# Antibody variants against a Hyphomicrobium DUF465 protein

The target is a DUF465 domain-containing protein from Hyphomicrobium. The site is a helical surface rich in acidic and basic side chains, with small hydrophobic patches among them.

Target sequence: MDNLPDVWQDSYICNLFWRQMMAITAHLAELAEKHRALEERIDQVVARPGSDDIEIRRLKQEKLKLKDEMERLRRETRH

Starting antibody Fv: VH: QVQLQESGPGLVKPSETLSLTCTVSGFSMSFMEFHWVRQAPGKGLEWLGVISSSGSATYNTPFTSRLTISVDTSKNQFSLKLSSVTAADTAVYYCARSGTSKLDHWGQGTLVTVSS VL: EIVLTQSPDFQSVTPKEKVTITCRASQSIEYELHWYQQKPDQSPKLLIKRISTLESGIPSRFSGSGSGTDFTLTINSLEAEDAATYYCQQGYDDPYTFGQGTKLEIK

Structure prediction before any mutation:
């Protein structure tokens, strides 16, 4: 266990950390794009004559869930 | 179409409560958010707070002890009360709405002067 | 609280020239950066939403760009009616905040 060269252990751990950060960053970008698309959809529904309150509620709830998940992931990466 | 209009006294004495009402028309208040923003003469825009159509309000930090925002969807109105005013509260007060994170419609604004 | 810093505070510009206004956020605000135009004695008007999308009725000479913390409003051929104060606003987190404003004048 401790017989591995320090260079090997540091390189291996750095590579794992880097891959984890890349995966989280890609997932955050995906969630951000979904969040943006929901805002565009909400704008479209709000602009229509005659309110569609049920659809607006559903879209805003989905948007809030995405925002919460993005914020949770950001907090996890700050450690 | 979509309209918001502020109303209330234009002159308020120091230490008293500033009270404004915004009347909305041309849209349903459901699932919209309603904002108050002010602008001191010659200065920039200052966000005061927001209320949802269900009555949940959030206030900008400096105002949490003095500011109350309320909504009455049956009257198509939301309101602002700012207590213990000073000359520093002299400003044009705007009401505005949002469907998402942006203020897409604004009232014309009303000047409130705090003076003896 | 997310601070938005605009640059410049003031700019005097010759008609038909290109104008660039910047807005820098103290932290990432994703796509939640919006621009407003306020002409003298008028209420603010939403100009550009979510960095780069023009609000309905806004002339195509206006454009927006940027990402994360650094954002730009561009007027590609200034018209006399564009003399106004411009504000950026973030809607990412409460409290919503505005930049301090950029006043444009015509030379």
């Amino acid at each position: 266990m401790d017989n591995l060269p320090d260079v090997w252990q540091d390189s291996y751990i750095c590579n794992l950390f880097w891959r984890q950060m890349m995966a989280i960053t890609a997932h955050l970008a995906e969630l951000a794009e979904k969040h943006r698309a929901l805002e565009e959809r909400i704008d479209q529904v709000v602009a229509r004559p005659g309110s569609d309150d049920i659809e607006i509620r559903r879209l805003k709830q989905e948007k809030l869930k995405l925002k919460d998940e993005m914020e949770r992931l950001r907090r996890e990466t700050r450690h | 179409q979509v309209q918001l209009q502020e109303s209330g006294p234009g002159l308020v004495k120091p230490s008293e409560t500033l009270s404004l009402t915004c009347t909305v028309s041309g849209f349903s208040m459901s699932f919209m958010e309603f904002h108050w923003v002010r602008q001191a003469p010659g200065k920039g825009l200052e966000w005061l707070g927001v209320i949802s159509s269900s009555g949940s309000a959030t206030y900008n930090t400096p105002f949490t002890s003095r500011l109350t925002i309320s909504v009455d969807t049956s009257k198509n109105q939301f309101s602002l009360k700012l207590s213990s005013v000073t000359a520093a509260d002299t400003a044009v007060y705007y009401c505005a709405r949002s469907g998402t994170s942006k203020l897409d419609h604004w009232g014309q604004g009303t000047l409130v002067t705090v003076s003896s | 609280e997310i601070v938005l810093t605009q640059s410049p505070d003031f700019q005097s510009v010759t008609p038909k020239e290109k104008v660039t206004i910047t807005c820098r956020a103290s932290q990432s605000i994703e796509y939640e950066l919006h621009w407003y135009q306020q002409k003298p004695d008028q209420s603010p008007k939403l100009l550009i939403k979510r960095i780069s999308t023009l609000e309905s009725g806004i002339p195509s000479r206006f454009s927006g760009s940027g990402s994360g913390t650094d954002f730009t409003l561009t007027i590609n051929s200034l018209e006399a009616e564009d003399a106004a104060t411009y504000y950026c606003q973030q809607g990412y987190d409460d409290p919503y905040t505005f930049g301090q404003g950029t006043k444009l004048e015509i030379k």

All structures and effects on binding described here come from computational prediction, not laboratory measurement. Residues are numbered sequentially along each chain, without an antibody numbering scheme. Each mutant is compared with the parent, meaning the best design at that point.

## Light-chain Y92W

Light-chain Y92W moves predicted binding sharply upward. In CDR-L3, the tyrosine rests against target K67, shares a backbone hydrogen bond with it, and hydrogen-bonds to target R74. Tryptophan keeps the K67 interactions, exchanges the R74 bond for one to target E71, and extends onto target M70. Light-chain Y31 also gains a hydrogen bond to the backbone of target H35.

The indole probably suits this spot because it covers more nonpolar surface while offering a donor to the glutamate. This mutant becomes the parent.

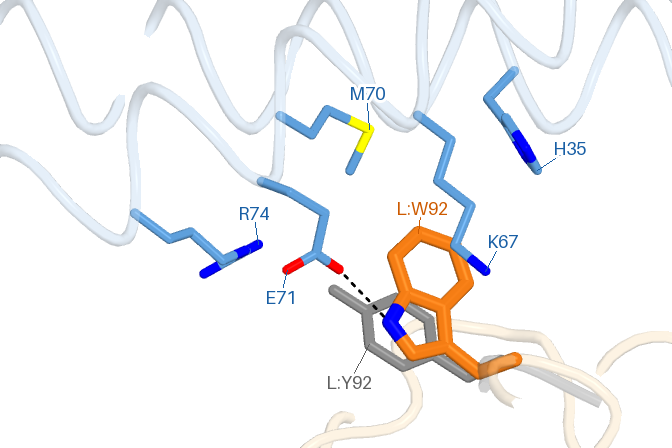
Light-chain Y92W, with the old side chain in gray, the new one in orange, and target H35, K67, M70, E71 and R74 in blue. Dashes in these pictures mark polar contacts in a single prediction; some don't hold up in repeat predictions, and the text doesn't count them.

## Light-chain R50Y

When light-chain R50Y is introduced into the parent, modelled binding declines steeply. The CDR-L2 arginine lies along target E39 and E40 and forms salt bridges with target E39 and D43. Tyrosine retains only packing against E39. A neutral ring apparently cannot replace a positive charge over this acidic stretch, and the arginine stays.

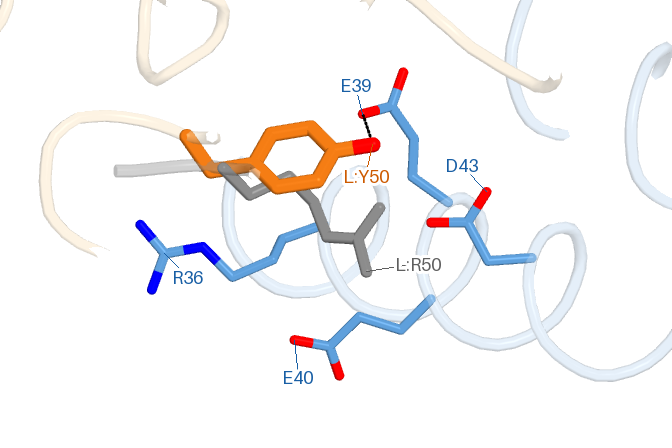
Light-chain R50Y with target R36, E39, E40 and D43.

## Light-chain W92F

The light-chain W92F mutant is expected to bind far less tightly than the parent. Where tryptophan engages target K67, M70 and E71, phenylalanine merely grazes K67. The losses spread: light-chain E30 leaves target M70, and salt bridges disappear between light-chain R50 and target E39 and between light-chain D93 and target K67.

Aromatic character alone seems insufficient, as phenylalanine has neither the reach of the indole nor its donor. Tryptophan is retained.

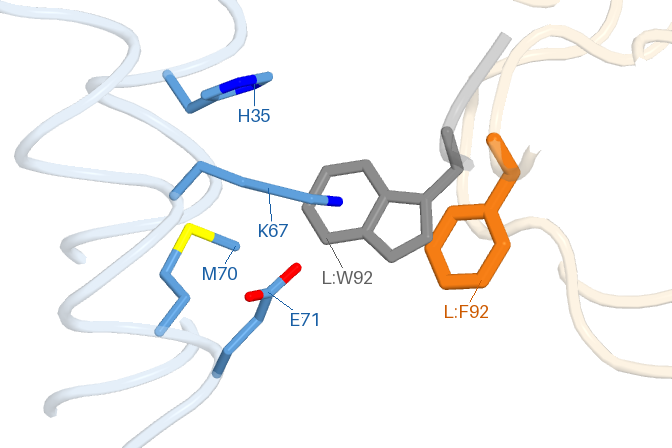
Light-chain W92F with target H35, K67, M70 and E71.

## Heavy-chain F31Y

For heavy-chain F31Y, predicted binding is steady. This CDR-H1 phenylalanine sits against target D53, I56 and R57, with a backbone hydrogen bond to target K60. Tyrosine preserves all of this and adds a hydrogen bond to D53. The new bond may only repay the cost of taking water away from the polar groups. The parent is unchanged.

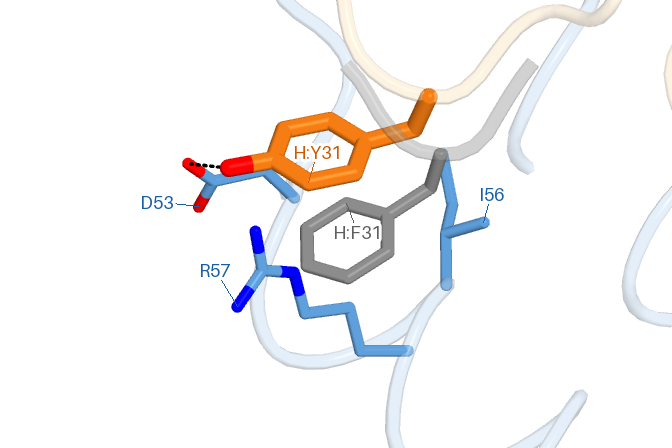
Heavy-chain F31Y with target D53, I56 and R57.

## Heavy-chain S28A

Heavy-chain S28A shifts computed binding in neither direction. The CDR-H1 serine only brushes target D53, and alanine has no consistent contact with the target. The hydroxyl appears to contribute little at this edge of the interface, and the swap is not carried forward.

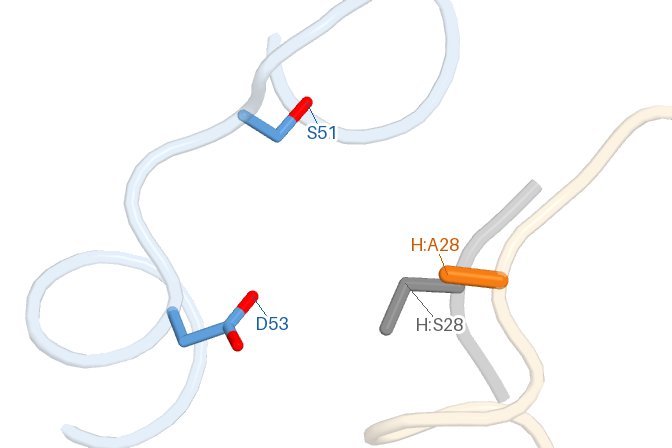
Heavy-chain S28A with target S51 and D53.

## Light-chain Y31H

With light-chain Y31H in the parent, predicted binding holds steady. The CDR-L1 tyrosine lies against target H35, R36 and E39, hydrogen-bonding to the H35 side chain and to the backbone of H35 and R36. Histidine stays against H35 and R36 and hydrogen-bonds to H35 and E39, although the backbone bonds go and light-chain R50 loses its salt bridge to target E39.

A smaller polar ring seems able to compensate with a different set of bonds. With no gain, the parent keeps tyrosine.

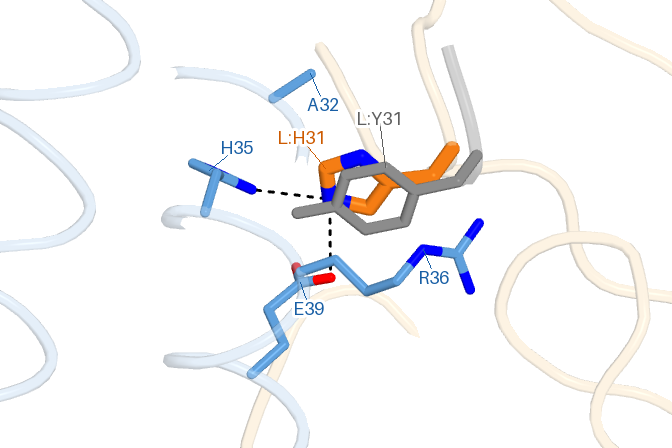
Light-chain Y31H with target A32, H35, R36 and E39.

## Light-chain R50P

The light-chain R50P mutant is predicted to bind much more weakly than the parent. Proline gives up the arginine's salt bridges to target E39 and D43 and its contact with target E40, leaving a glancing touch on E39. Light-chain Y31 picks up target A32 but loses its packing on target E39 and its bond to the target H35 backbone.

Proline may also strain the loop, but the loss of positive charge is the simplest explanation shared with the tyrosine swap. The mutant is set aside.

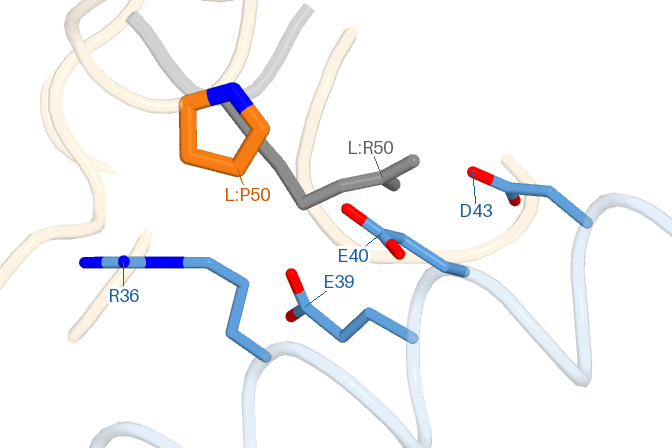
Light-chain R50P with target R36, E39, E40 and D43.

## Light-chain Y31L

For light-chain Y31L, modelled binding is lower. Leucine contacts target A32 and R36 but makes none of the tyrosine's hydrogen bonds. Packing also lapses between light-chain E30 and target M70, and between light-chain R50 and target E40. Read alongside the tolerated histidine, this suggests that the position prefers a flat ring capable of hydrogen bonding. Tyrosine stays.

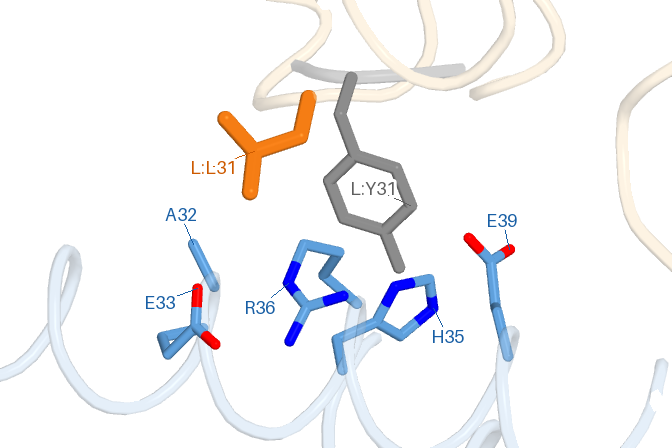
Light-chain Y31L with target A32, E33, H35, R36 and E39.

## Heavy-chain F31W

Heavy-chain F31W leaves predicted binding about where it is. Tryptophan keeps the phenylalanine's contacts with target D53 and I56 and the backbone bond to target K60, but no longer lies against target R57. The larger ring seems to find no additional useful surface, and it is not adopted.

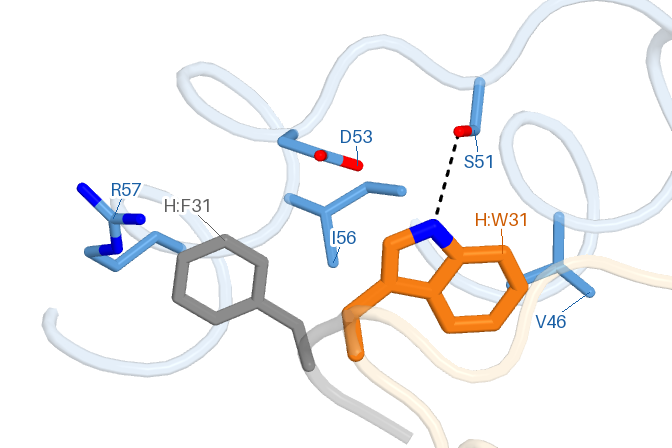
Heavy-chain F31W with target V46, S51, D53, I56 and R57.

## Heavy-chain F31L

When the parent receives heavy-chain F31L, computed binding hardly changes. Leucine likewise holds target D53, I56 and the backbone bond to K60 while letting go of R57. Elsewhere, light-chain Y31 loses its packing against target E39.

The variants at this position suggest that a sizeable hydrophobic side chain is enough, aromatic or not. Phenylalanine remains in the parent.

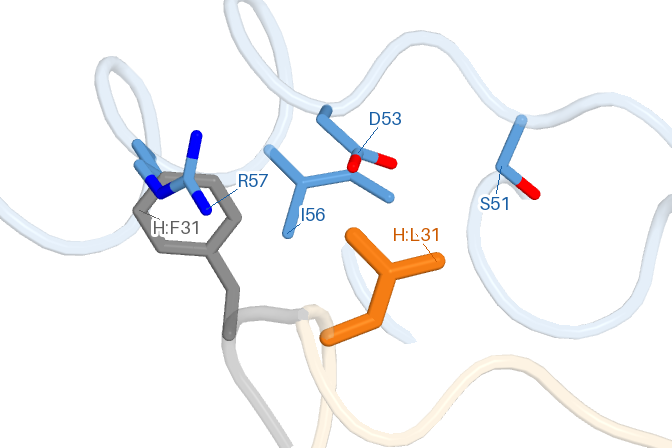
Heavy-chain F31L with target S51, D53, I56 and R57.

## Light-chain E32D

The light-chain E32D mutant is expected to bind less tightly than the parent. The CDR-L1 glutamate sits close to the like charge of target E39, and the shorter aspartate does not escape it. Light-chain W92 gains contact with target H35, but light-chain R50 loses its salt bridge to target E39.

That bridge is also lost without penalty in light-chain Y31H, so the contacts do not fully explain the decline. The glutamate is kept.

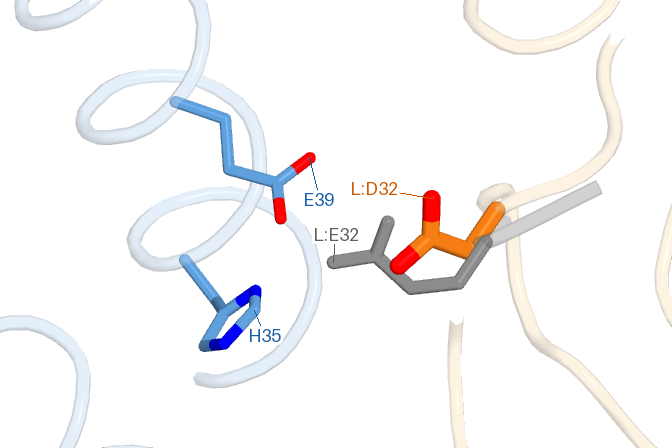
Light-chain E32D with target H35 and E39.

## Light-chain E30D

For light-chain E30D, predicted binding is lower. This CDR-L1 glutamate both leans on target M70 and forms a salt bridge with target R74. Aspartate preserves the bridge but loses the methionine contact. With charge unchanged, the likely cost is the reach and nonpolar surface of the missing methylene. The swap is dropped.

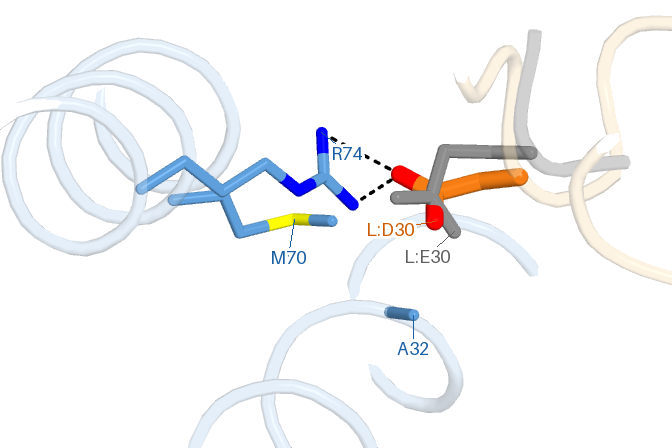
Light-chain E30D with target A32, M70 and R74.

## Heavy-chain S101T

Heavy-chain S101T produces no clear movement in modelled binding. The CDR-H3 serine hydrogen-bonds to target E39, whereas threonine only skims target E39 and K63. Light-chain R50 also loses its packing against target E39 and E40, though it keeps its salt bridges. This fits the idea that the arginine's charge matters more than its packing. The parent retains serine.

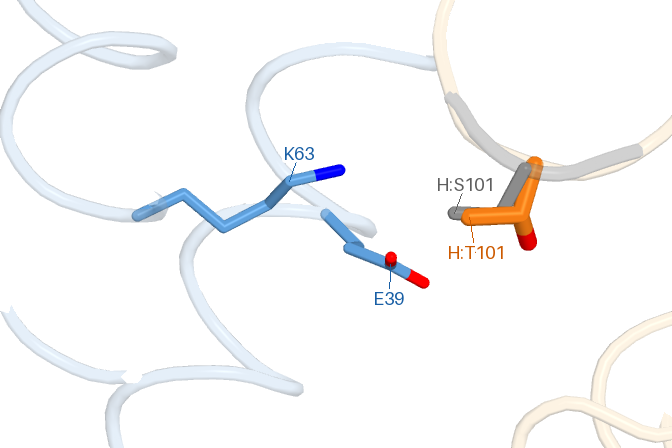
Heavy-chain S101T with target E39 and K63.

## Heavy-chain R97Y

On introducing heavy-chain R97Y, predicted binding holds level. The arginine, at the base of CDR-H3, has marginal contact with target V46, and tyrosine makes no lasting contact. Heavy-chain F27 comes to rest on target V46, while heavy-chain D104 approaches the like charge of target D43. These indirect effects may cancel, or both may be minor. The swap is not kept.

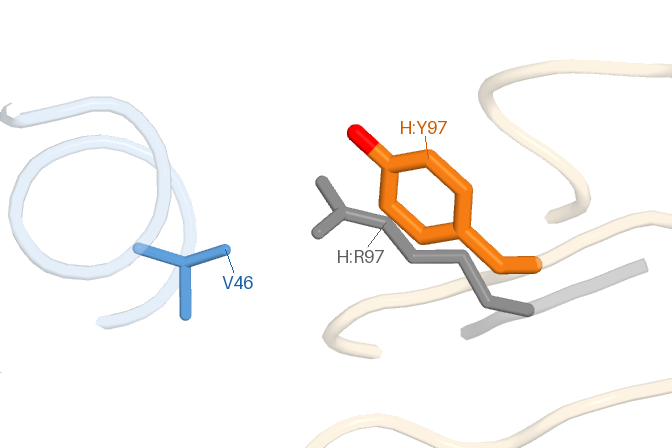
Heavy-chain R97Y with target V46.

## Heavy-chain G99A

The heavy-chain G99A mutant is predicted to bind more tightly than the parent. The CDR-H3 glycine contributes a backbone hydrogen bond to target K60. Alanine keeps it and places a methyl group against target V46. The methyl plausibly fills a small hydrophobic gap, and replacing glycine may also steady the loop. This mutant, carrying light-chain Y92W + heavy-chain G99A, becomes the parent.

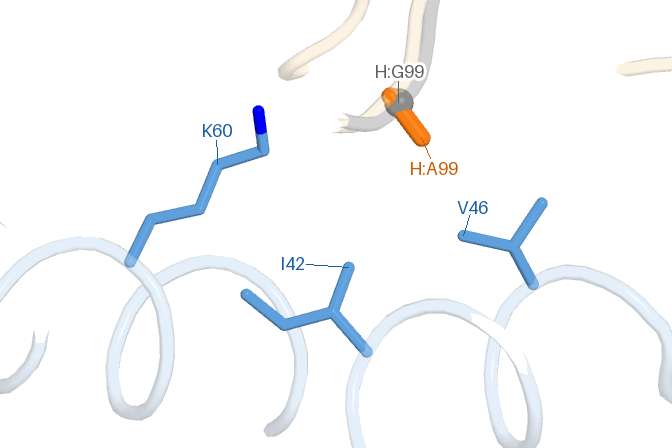
Heavy-chain G99A with target I42, V46 and K60.

## Heavy-chain S30G

For heavy-chain S30G, computed binding is essentially unchanged. The CDR-H1 serine's hydrogen bond to target D53 gives way to a faint contact, and light-chain R50 loses its packing against target E39. As with heavy-chain F31Y, a hydrogen bond to this aspartate appears to be worth little. Serine stays.

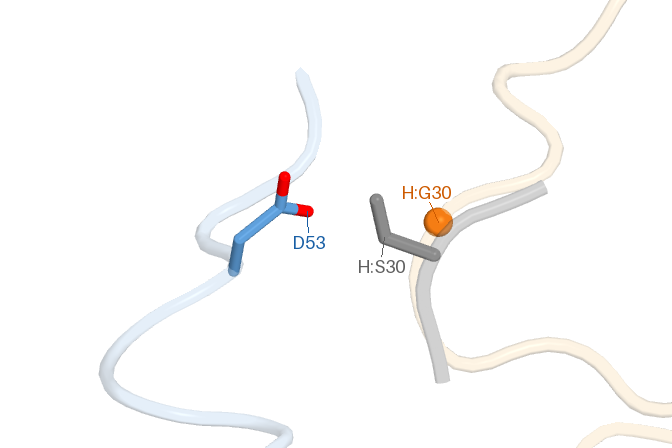
Heavy-chain S30G with target D53.

## Heavy-chain A99E

Heavy-chain A99E sends predicted binding sharply downward. The parent's alanine touches target V46 and makes the backbone bond to target K60. The glutamate mutant cannot be placed reliably on the target, so its contacts are unknown. A reasonable inference is that a long, charged side chain fits poorly in a nonpolar space suited to a methyl group. Alanine is retained.

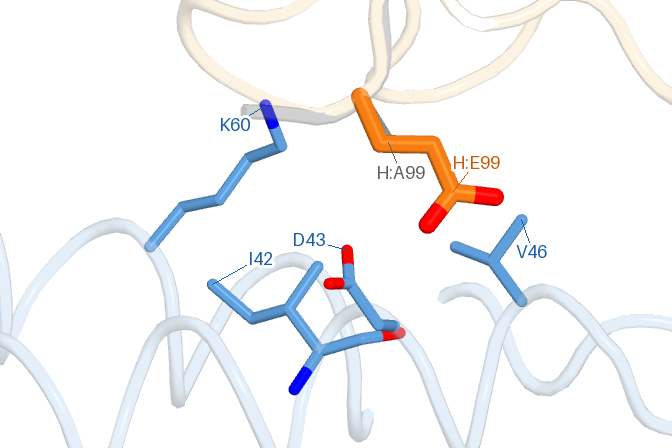
Heavy-chain A99E, laid onto the parent's pose, with target I42, D43, V46 and K60.

## Light-chain E30Y

When light-chain E30Y is introduced into the parent, predicted binding improves. Tyrosine gives up the glutamate's salt bridge to target R74, keeps contact with target M70 and reaches target A32 as well.

Other residues adjust. Light-chain Y31 exchanges its hydrogen bonds to target H35 for one to target E33 and contact with target A32. Heavy-chain T100 gains a hydrogen bond to target D43, and heavy-chain S30 loses its bond to target D53. Together with the aspartate result, this suggests that nonpolar reach matters more here than negative charge, although the surrounding adjustments may contribute. The swap is carried forward.

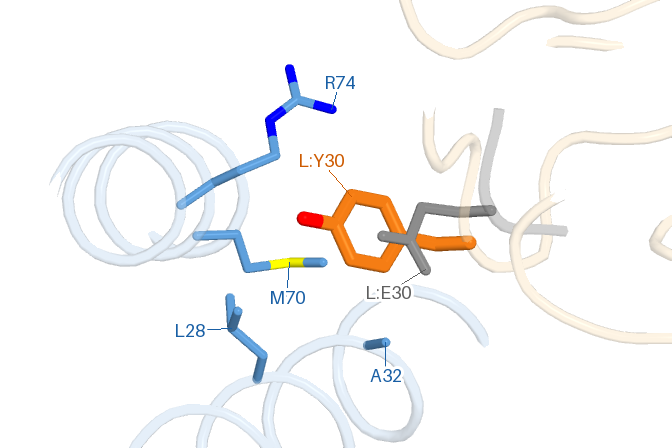
Light-chain E30Y with target L28, A32, M70 and R74.

## Light-chain E30Y + light-chain Y92W + heavy-chain G99A

The best design of the series combines these three swaps and is predicted to bind far better than the starting antibody. Its interface is modelled with confidence.

Final sequence: VH: QVQLQESGPGLVKPSETLSLTCTVSGFSMSFMEFHWVRQAPGKGLEWLGVISSSGSATYNTPFTSRLTISVDTSKNQFSLKLSSVTAADTAVYYCARSATSKLDHWGQGTLVTVSS VL: EIVLTQSPDFQSVTPKEKVTITCRASQSIYYELHWYQQKPDQSPKLLIKRISTLESGIPSRFSGSGSGTDFTLTINSLEAEDAATYYCQQGWDDPYTFGQGTKLEIK

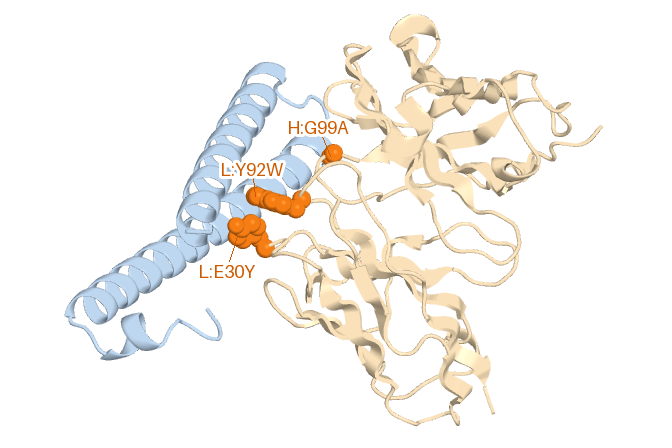
The whole final complex, with the target in pale blue, the binder in pale orange, and the side chains that differ from the start as orange spheres.

## What the target wants from a binder

The predictions favor large, polar aromatic side chains around target M70. Tryptophan at light-chain 92 brings the largest gain. In the final complex it covers target H35, K67, M70 and E71 and hydrogen-bonds to E71, while neighboring light-chain D93 pairs with K67. Tyrosine at light-chain 30 spans target A32 and M70, and light-chain 31 does best with a ring that can hydrogen-bond, either tyrosine or histidine.

The acidic stretch around target E39 and D43 calls for positive charge. Light-chain R50 and heavy-chain K102 both form salt bridges with D43, though only the arginine's importance is tested here. Light-chain E32 remains near the like charge of target E39, and a neutral replacement is untested.

Beside target V46, the predictions favor a small nonpolar side chain at heavy-chain 99. Alanine's direct contact with V46 does not persist in the final complex, so its benefit may partly lie in loop shape. Heavy-chain M32 covers that valine, and heavy-chain T100 lies against target E39 and I42. Heavy-chain 31 accepts a range of bulky hydrophobic residues against target I56 and, like heavy-chain 99, holds target K60 through a backbone bond. Adding or removing hydrogen bonds to target D53 makes little predicted difference.

The predictions argue most strongly against replacing light-chain R50 with tyrosine or proline, reducing light-chain W92 to phenylalanine, or placing glutamate at heavy-chain 99. They also disfavor leucine at light-chain 31 and aspartate at light-chain 30 or 32.